# Designing a minibinder against acyl-CoA thioesterase

The target was acyl-CoA thioesterase, represented by this sequence: MVHAFTHPIQIEFAHTDMAGIVHFAKFFEFMEATEHAFFRSFGQDVHLQEGARVSGWVRAHAECDYLIPVRYPDEITIHLRVLRKGNKSLTYGFTFECTGDQGPQVVATGKLVVVHLTGMHGEEAPHSAPIPTTVSELIEEAPDQVTP

The starting binder was: SSDWPYRIRVILHFPYEEDGSEAKDENGNPLLPSFEVHMESGTKTATLTLIFDEDGRLVDESFTYNGMTDEDLQVLFDFLRQ

Folding the sequences together gives this model.
């Protein structure tokens, strides 16, 4: 079972404003990319198609704390942890690290709460559903830890 | 670092509860999507809250701050403007 995943992002000019600082909204895109890569790491996809029926995940809550500005050409290492596994939902915690003068340095932290929906793109209205067993049998909650 | 005295938190809230149900107020009406920004530096604080309808139109906003200078507030606006 898995509860954590690590994903690198190379900062490019396209991620930054005119001052060369990564725009705050890009961090939400980085969290989403990390979530997608996490699913692929255990052989799944965030989108599931069963015949004409499509299911996926919607955001119930997203947040990010910005502690240190990030610039081109920094490289971010993103650590995802599964904080909670509910019946129909998953909660992820994220830590964004850059290499500083004295080793890895936390530049931001994030949290996503996602809800499983099925019936997307069908004739019927989409509705929440339990996490697919193919996913819920592979994911576990991360143990509590204190980061120095 | 000591060169950046701020902590900024951005919160996006969507009208779903953690159990997948539609989020509702005490009267049973759907809660609206919201965007919140909180900035702090020591005892200085600033809070921006934006509320949107289901079409993505802004329908309410508030901004409050305590102890922030014009220079501090310019940092927040530059952070958001991009």
């Amino acid at each position: 079972m898995v509860h954590a995943f690590t994903h690198p992002i190379q900062i490019e000019f396209a991620h930054t404003d005119m001052a060369g600082i990564v725009h705050f909204a890009k961090f939400f895109e980085f969290m989403e990319a990390t979530e997608h890569a996490f699913f692929r790491s255990f052989g799944q996809d965030v989108h599931l198609q069963e015949g004409a029926r499509v299911s996926g995940w919607v955001r119930a809550h997203a947040e990010c704390d910005y502690l240190i500005p990030v610039r081109y050409p920094d490289e971010i290492t993103i650590h995802l942890r599964v904080l909670r596994k509910g019946n129909k939902s998953l909660t992820y915690g994220f830590t964004f690290e850059c290499t500083g003068d004295q080793g890895p340095q936390v530049v931001a932290t994030g949290k996503l709460v996602v809800v499983h929906l099925t019936g997307m793109h069908g004739e019927e209205a989409p509705h929440s559903a339990p996490i697919p067993t193919t996913v819920s049998e592979l994911i576990e909650e991360a143990p509590d830890q204190v980061t120095p | 670092s000591s060169d950046w005295p701020y902590r900024i938190r951005v919160i996006l809230h969507f009208p779903y509860e953690e159990d997948g149900s539609e989020a509702k107020d005490e009267n049973g009406n759907p809660l609206l999507p919201s965007f919140e920004v909180h900035m702090e530096s020591g005892t200085k604080t600033a809070t921006l809250t934006l509320i949107f309808d289901e079409d993505g139109r802004l329908v309410d906003e508030s901004f409050t701050y305590n102890g922030m200078t014009d220079e501090d507030l310019q940092v927040l606006f530059d952070f958001l403007r991009q």

All structures and changes in binding described here were computed rather than measured experimentally.

1. Binder Glu22, a loop residue with no lasting target contact, was swapped to Ile. The variant seemed, by prediction, to bind about as strongly as the starting design, which remained the baseline. Ile22 found no partner either, although hydrogen bonds shifted elsewhere in the interface.

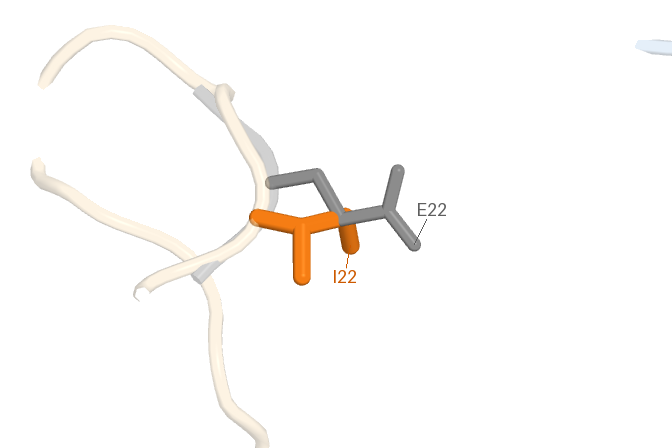
Binder Glu22 to Ile, with the old side chain gray and the new one orange; target residues, blue in close-ups, are too distant to appear. Here and below, any dashes link polar atoms that lie close in one sampled model; the text follows the consensus of the predictions, so the two can differ.

2. Ile8 to Ala shortened a side chain in the binder's first strand that rested against target Tyr66. Predicted binding was a tie with the baseline, and Ile stayed. Ala8 preserved both the packing and a backbone hydrogen bond with Tyr66, suggesting that bulk mattered little here. The salt bridge from binder Arg7 to target Asp65 disappeared at no evident cost.

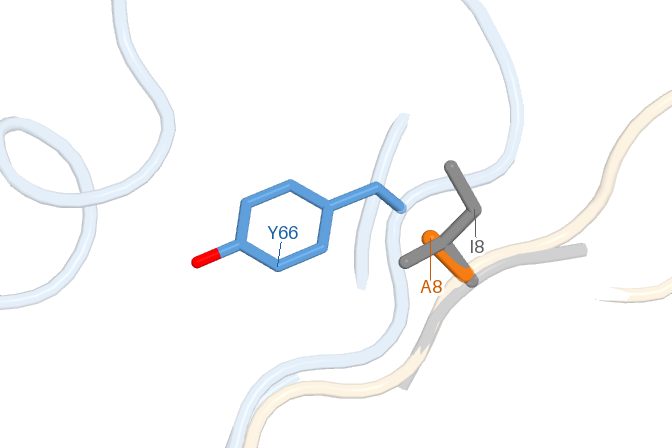
Binder Ile8 to Ala, beside target Tyr66.

3. Leu80 to Glu placed a charge in the binder's helix, where Leu had leaned on target Phe24. Computed affinity held steady, and the swap was not kept. Glu80 only grazed the ring, so this particular contact appeared dispensable.

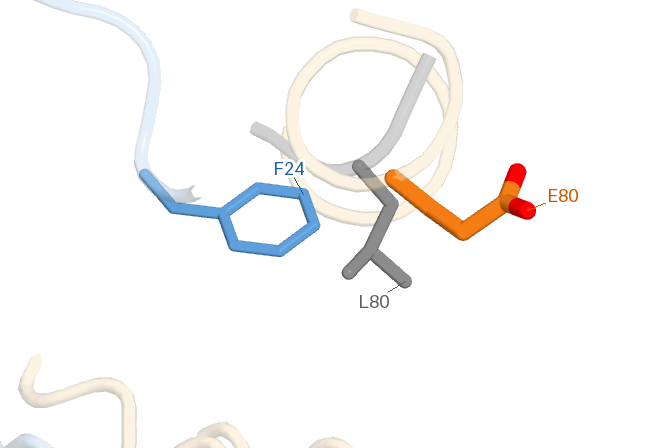
Binder Leu80 to Glu, beside target Phe24.

4. Glu17 to Met changed a binder loop residue that brushed target Ala60 and Val115. Binding was expected to be on par with the baseline's, and Glu stayed. Met17 made the same faint contacts, probably too peripheral to benefit from a hydrophobic side chain.

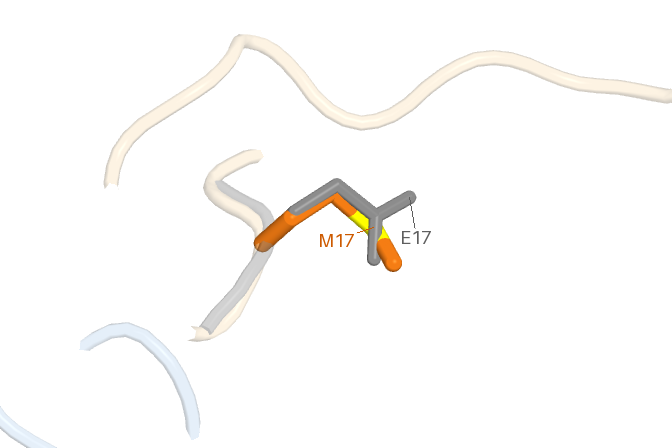
Binder Glu17 to Met, with no target residue near enough to show.

5. Val10 to Ala and Phe35 to Trp altered the binder's first and second strands. Val10 had nestled among target Phe24, Phe28 and Tyr66, while Phe35 had touched Phe24. The modelled variant appeared to bind less strongly than the baseline and was discarded. Ala10 kept its backbone hydrogen bond to target Cys64 but reached only Phe28 among the rings; Trp35 still met Phe24. Underfilling this aromatic patch was a plausible cause, though neither swap was tested alone.

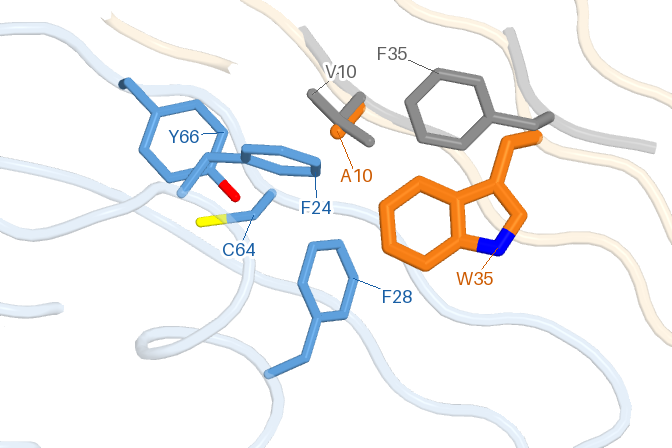
Binder Val10 to Ala and Phe35 to Trp, with target Phe24, Phe28, Cys64 and Tyr66.

6. Tyr16 to Asp, in a binder loop, accompanied Phe79 to Ile in the helix. Tyr16 had covered target Val58 and Ala60, and Phe79 had lain against target Phe24 and Tyr66. In predicted binding, the advantage went to the baseline, which was retained. Asp16 had no stable contact, while Ile79 kept Phe24, lost Tyr66 and gained a backbone hydrogen bond to target His23. Either loss of aromatic packing could have been responsible, and polar contacts also shifted elsewhere.

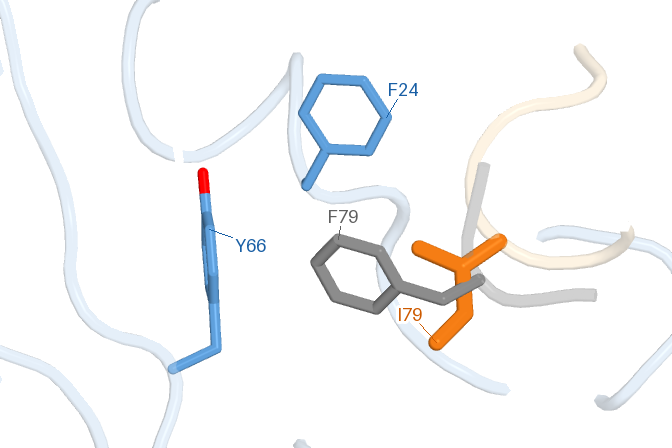
Binder Phe79 to Ile, with target Phe24 and Tyr66.

7. His13 to Glu was paired with Asp55 to Asn. His13, in the binder's first strand, had skimmed target Ala60 and His61; Asp55, in a binder loop, had no regular partner. Predicted affinity improved, and the variant became the baseline. Glu13 packed against His61 and hydrogen-bonded to it, whereas Asn55 remained unengaged. A carboxylate readily accepts a hydrogen bond from histidine, which offered an explanation, but the two swaps were not separated.

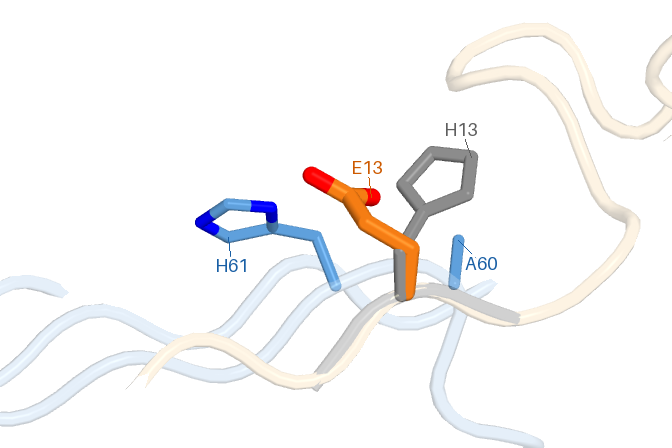
Binder His13 to Glu, with target Ala60 and His61.

8. Glu17 to Asp and Glu18 to Asp shortened neighboring acids in a binder loop. Glu17 had grazed target Val115, while Glu18 had made a salt bridge with target Arg84, a backbone hydrogen bond to Ser89 and a contact with Val113. Expected binding matched the baseline's, and neither swap was kept. Asp17 lightly touched target Ala60 and Val115, and Asp18 retained only the backbone bond. The contacts of the longer side chain apparently contributed little.

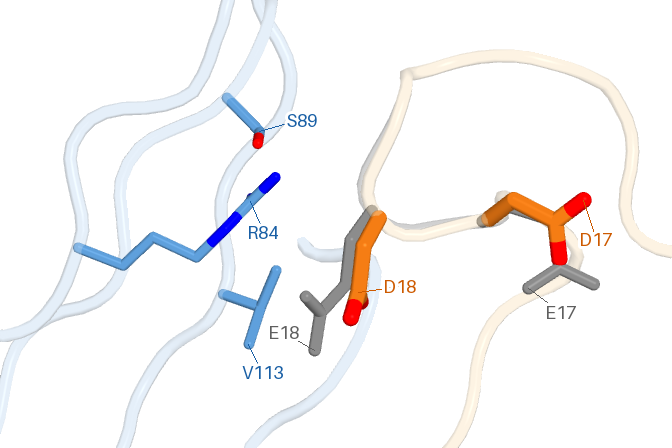
Binder Glu17 to Asp and Glu18 to Asp, with target Arg84, Ser89 and Val113.

9. Gln82 to Asn trimmed the binder's terminal residue, which had rested on target His23. The variant seemed in the prediction to bind about as strongly as the baseline, so Gln stayed. Asn82 hydrogen-bonded to His23 instead, perhaps an even exchange.

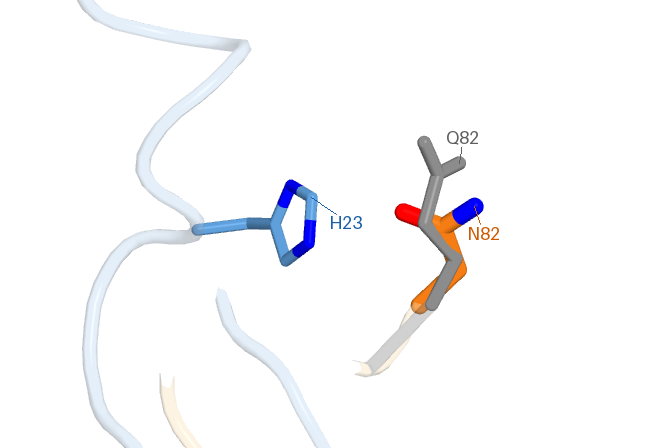
Binder Gln82 to Asn, beside target His23.

10. Leu12 to Phe put a ring in the binder's first strand, where Leu had contacted target Phe28 and Ala62. Against the baseline, the advantage in computed binding went to the variant, which was carried forward. Phe12 packed against Phe28 and kept the backbone hydrogen bond with Ala62, though not the packing there. With no new partner gained, the likely reason was that an aromatic ring fitted Phe28 better than a branched aliphatic chain.

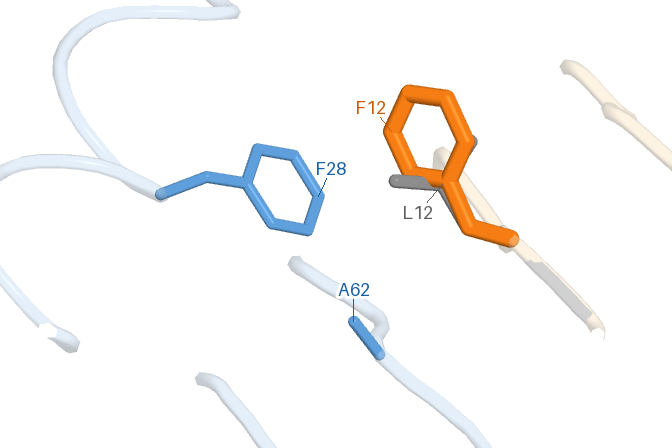
Binder Leu12 to Phe, with target Phe28 and Ala62.

11. Phe12 to His and Glu13 to His replaced the binder strand residues that engaged target Phe28 and His61, respectively. Modelled affinity declined, and both swaps were dropped. His12 still met Phe28 and bonded to the backbone of target Ala62, but His13 only brushed target Ala60 and His61. The cause may have been the lost hydrogen bond to His61, a more polar ring against Phe28, or both.

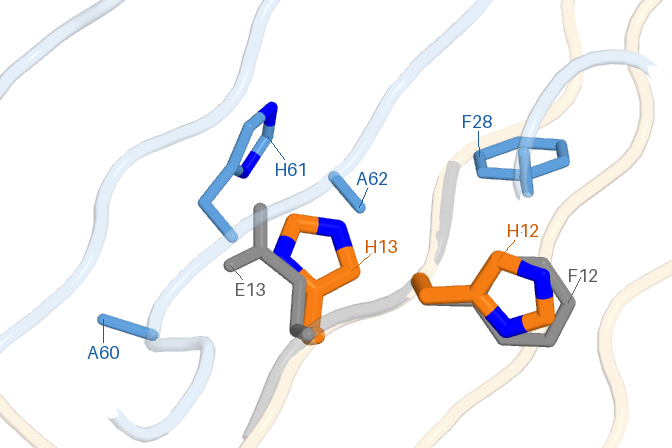
Binder Phe12 to His and Glu13 to His, with target Phe28, Ala60, His61 and Ala62.

12. Phe35 to Met removed a ring in the binder's second strand that had touched target Phe24. Binding was expected to be stronger than the baseline's, and this variant became the new baseline. Met35 touched the same residue, so the contacts alone did not explain the gain. Its flexible, unbranched chain may have settled more comfortably against Phe24.

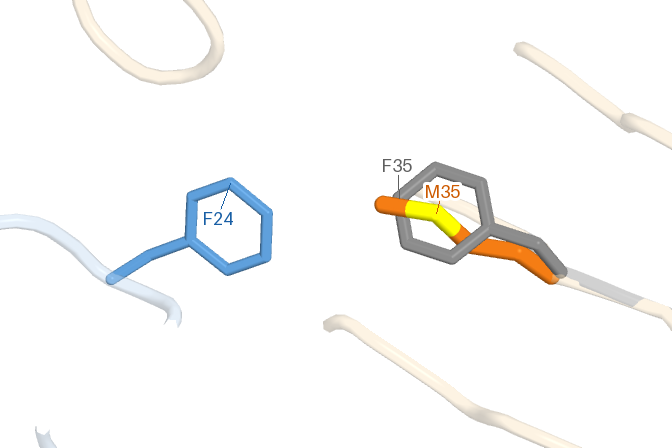
Binder Phe35 to Met, beside target Phe24.

13. Glu22 to Ile was tried again, with this binder loop position still lacking a target partner. The variant now appeared, as modelled, to bind less strongly than the baseline and was rejected. Ile22 remained unengaged, while binder Glu18 lost its contact with target Val113 and binder Asp19 gained a backbone hydrogen bond to target Ser128. These shifts did not clearly explain why a previously neutral swap had become costly.

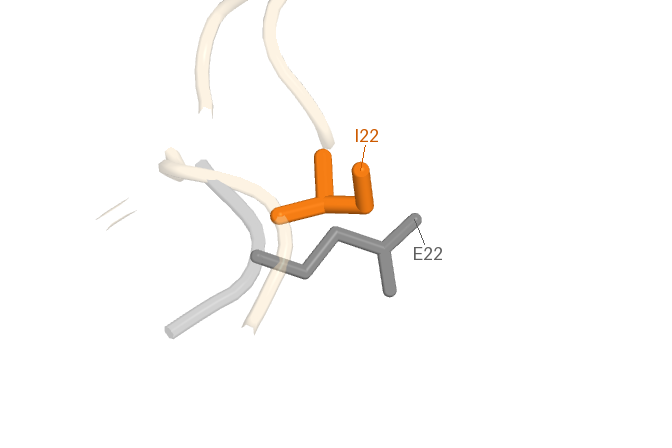
Binder Glu22 to Ile, with no target residue close enough to draw.

14. Arg9 to Lys, in the binder's first strand, came with Phe79 to Val in its helix. Arg9 had formed a salt bridge with target Asp65, and Phe79 had touched target Phe24 and Tyr66. The comparison of predicted binding favored the baseline, which stood. Lys9 still touched Asp65 but moved its salt bridge to target Glu63, and binder Trp4 picked up target Ile21. Val79, like Ile before it, kept Phe24 and gained a backbone bond to target His23 but lost Tyr66. That recurring loss suggested a role for the ring, although neither variant isolated it.

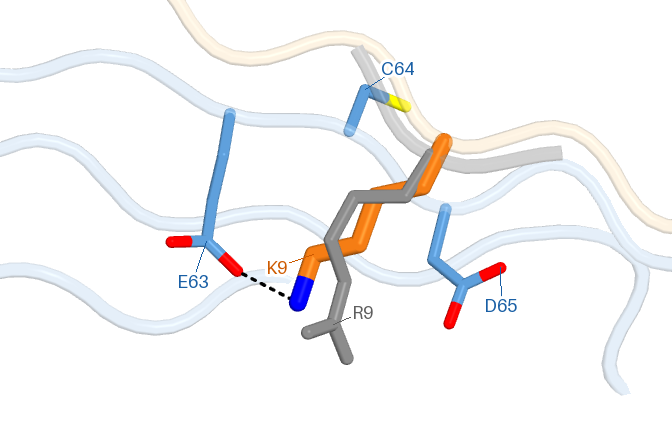
Binder Arg9 to Lys, with target Glu63, Cys64 and Asp65.

15. Phe63 to Leu changed a residue in the binder's fourth strand that made no persistent target contact. Predicted affinity was about the same, and Phe stayed. Leu63 was equally uninvolved, consistent with a position outside the interface.

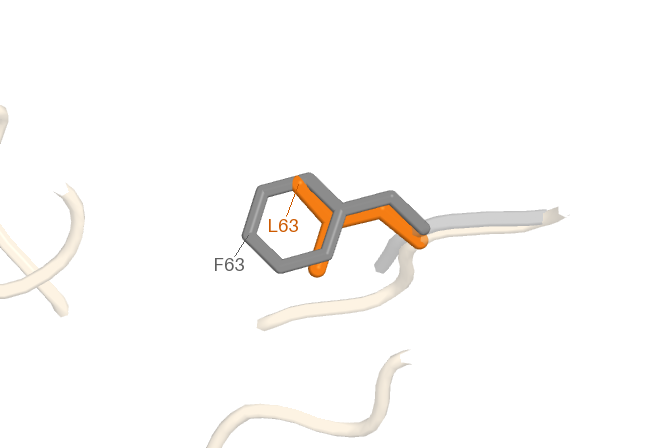
Binder Phe63 to Leu, with no target residue within drawing range.

16. Ile11 to Val and Phe12 to Tyr altered residues of the binder's first strand that lay against target Glu63 and Phe28, respectively. Expected binding was level with the baseline's, and neither was adopted. Both contacts survived, as did the backbone bond to target Ala62. Tyr presumably offered Phe28 much the same aromatic face as Phe.

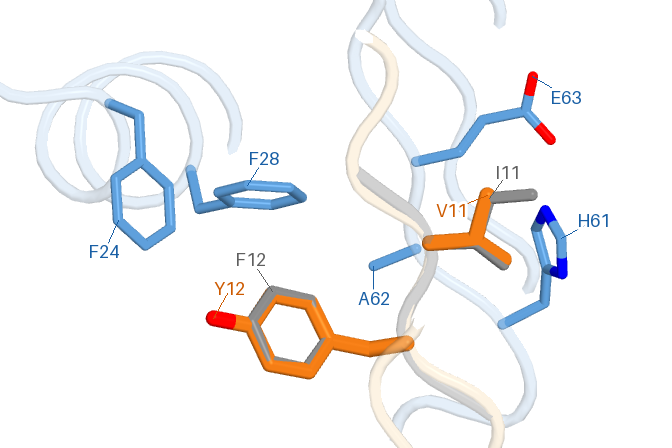
Binder Ile11 to Val and Phe12 to Tyr, with target Phe24, Phe28, His61, Ala62 and Glu63.

17. Asp70 to Ala removed a charge from the binder's helix at a site with no stable target contact. The computed variant seemed to bind about as strongly as the baseline, which was kept. Ala70 also made no contact, the likely reason that little changed.

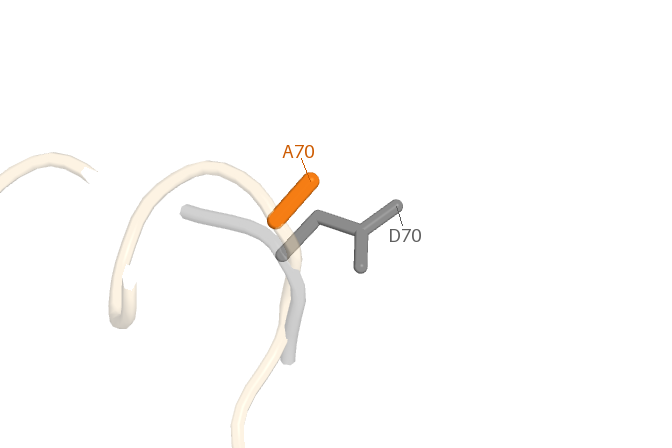
Binder Asp70 to Ala, with no target residue nearby to show.

18. Met35 to Leu introduced branching where the binder's second strand met target Phe24. The baseline held the advantage in predicted binding, so Met stayed. Leu35 no longer maintained contact with the target. Reach and flexibility together may have explained the preference for Met: Leu fell short, while Phe and Trp reached Phe24 with rigid, bulkier rings.

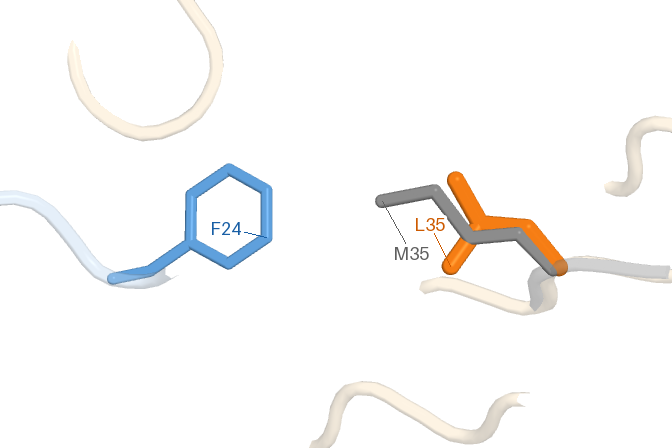
Binder Met35 to Leu, beside target Phe24.

19. Ile8 to Val shortened a residue in the binder's first strand that now held target Tyr66 only through a backbone hydrogen bond. Modelled affinity held steady, and Ile was retained. Val8 kept the bond and added packing against Tyr66. Since Ala had also been tolerated, the backbone probably mattered more here than side-chain size.

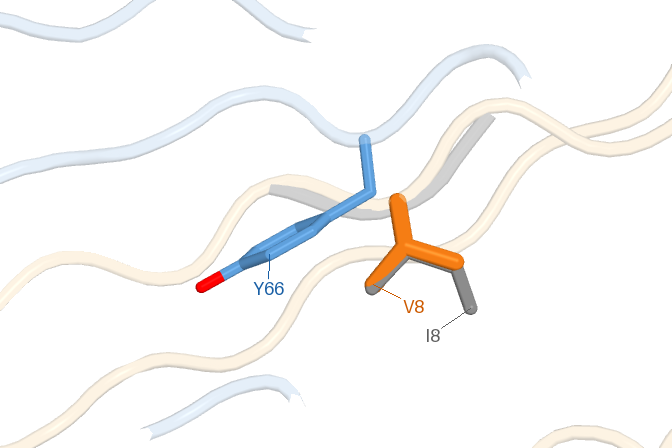
Binder Ile8 to Val, beside target Tyr66.

The best design was variant 12, which carried Leu12 to Phe, His13 to Glu, Phe35 to Met and Asp55 to Asn. It was predicted to bind far better than the starting binder, with a confidently modelled interface.

Its sequence was: SSDWPYRIRVIFEFPYEEDGSEAKDENGNPLLPSMEVHMESGTKTATLTLIFDENGRLVDESFTYNGMTDEDLQVLFDFLRQ

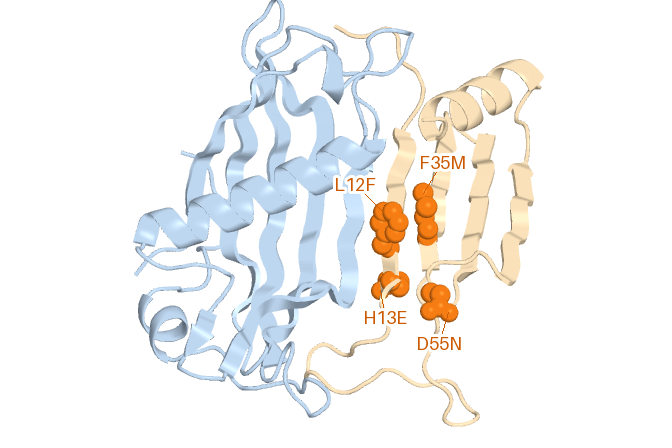
The final complex, with the target pale blue, the binder pale orange and side chains that differ from the start as orange spheres.

The predictions favored a binder strand paired with a target strand, with backbone hydrogen bonds from binder positions 8, 10, 12 and 14 to target Tyr66, Cys64, Ala62 and Ala60. On that framework, they favored hydrophobic side chains fitted to the target's aromatic patch of Phe24, Phe28 and Tyr66. The clearest preferences were Phe at binder position 12, where Tyr also appeared acceptable, and Met at 35.

Paired swaps gave less direct support for binder Val10 and Phe79 on that patch, Tyr16 over target Val58 and Ala60, Glu13 beside target His61, and Arg9 opposite target Asp65. The predictions argued against Leu at binder position 35, Ile at 22 in the improved design, His at both 12 and 13, and the combinations that shrank Val10, Tyr16 or Phe79. Binder positions 8, 11, 17, 18, 63, 70, 80 and 82 tolerated the swaps tried but gained nothing in predicted binding from them.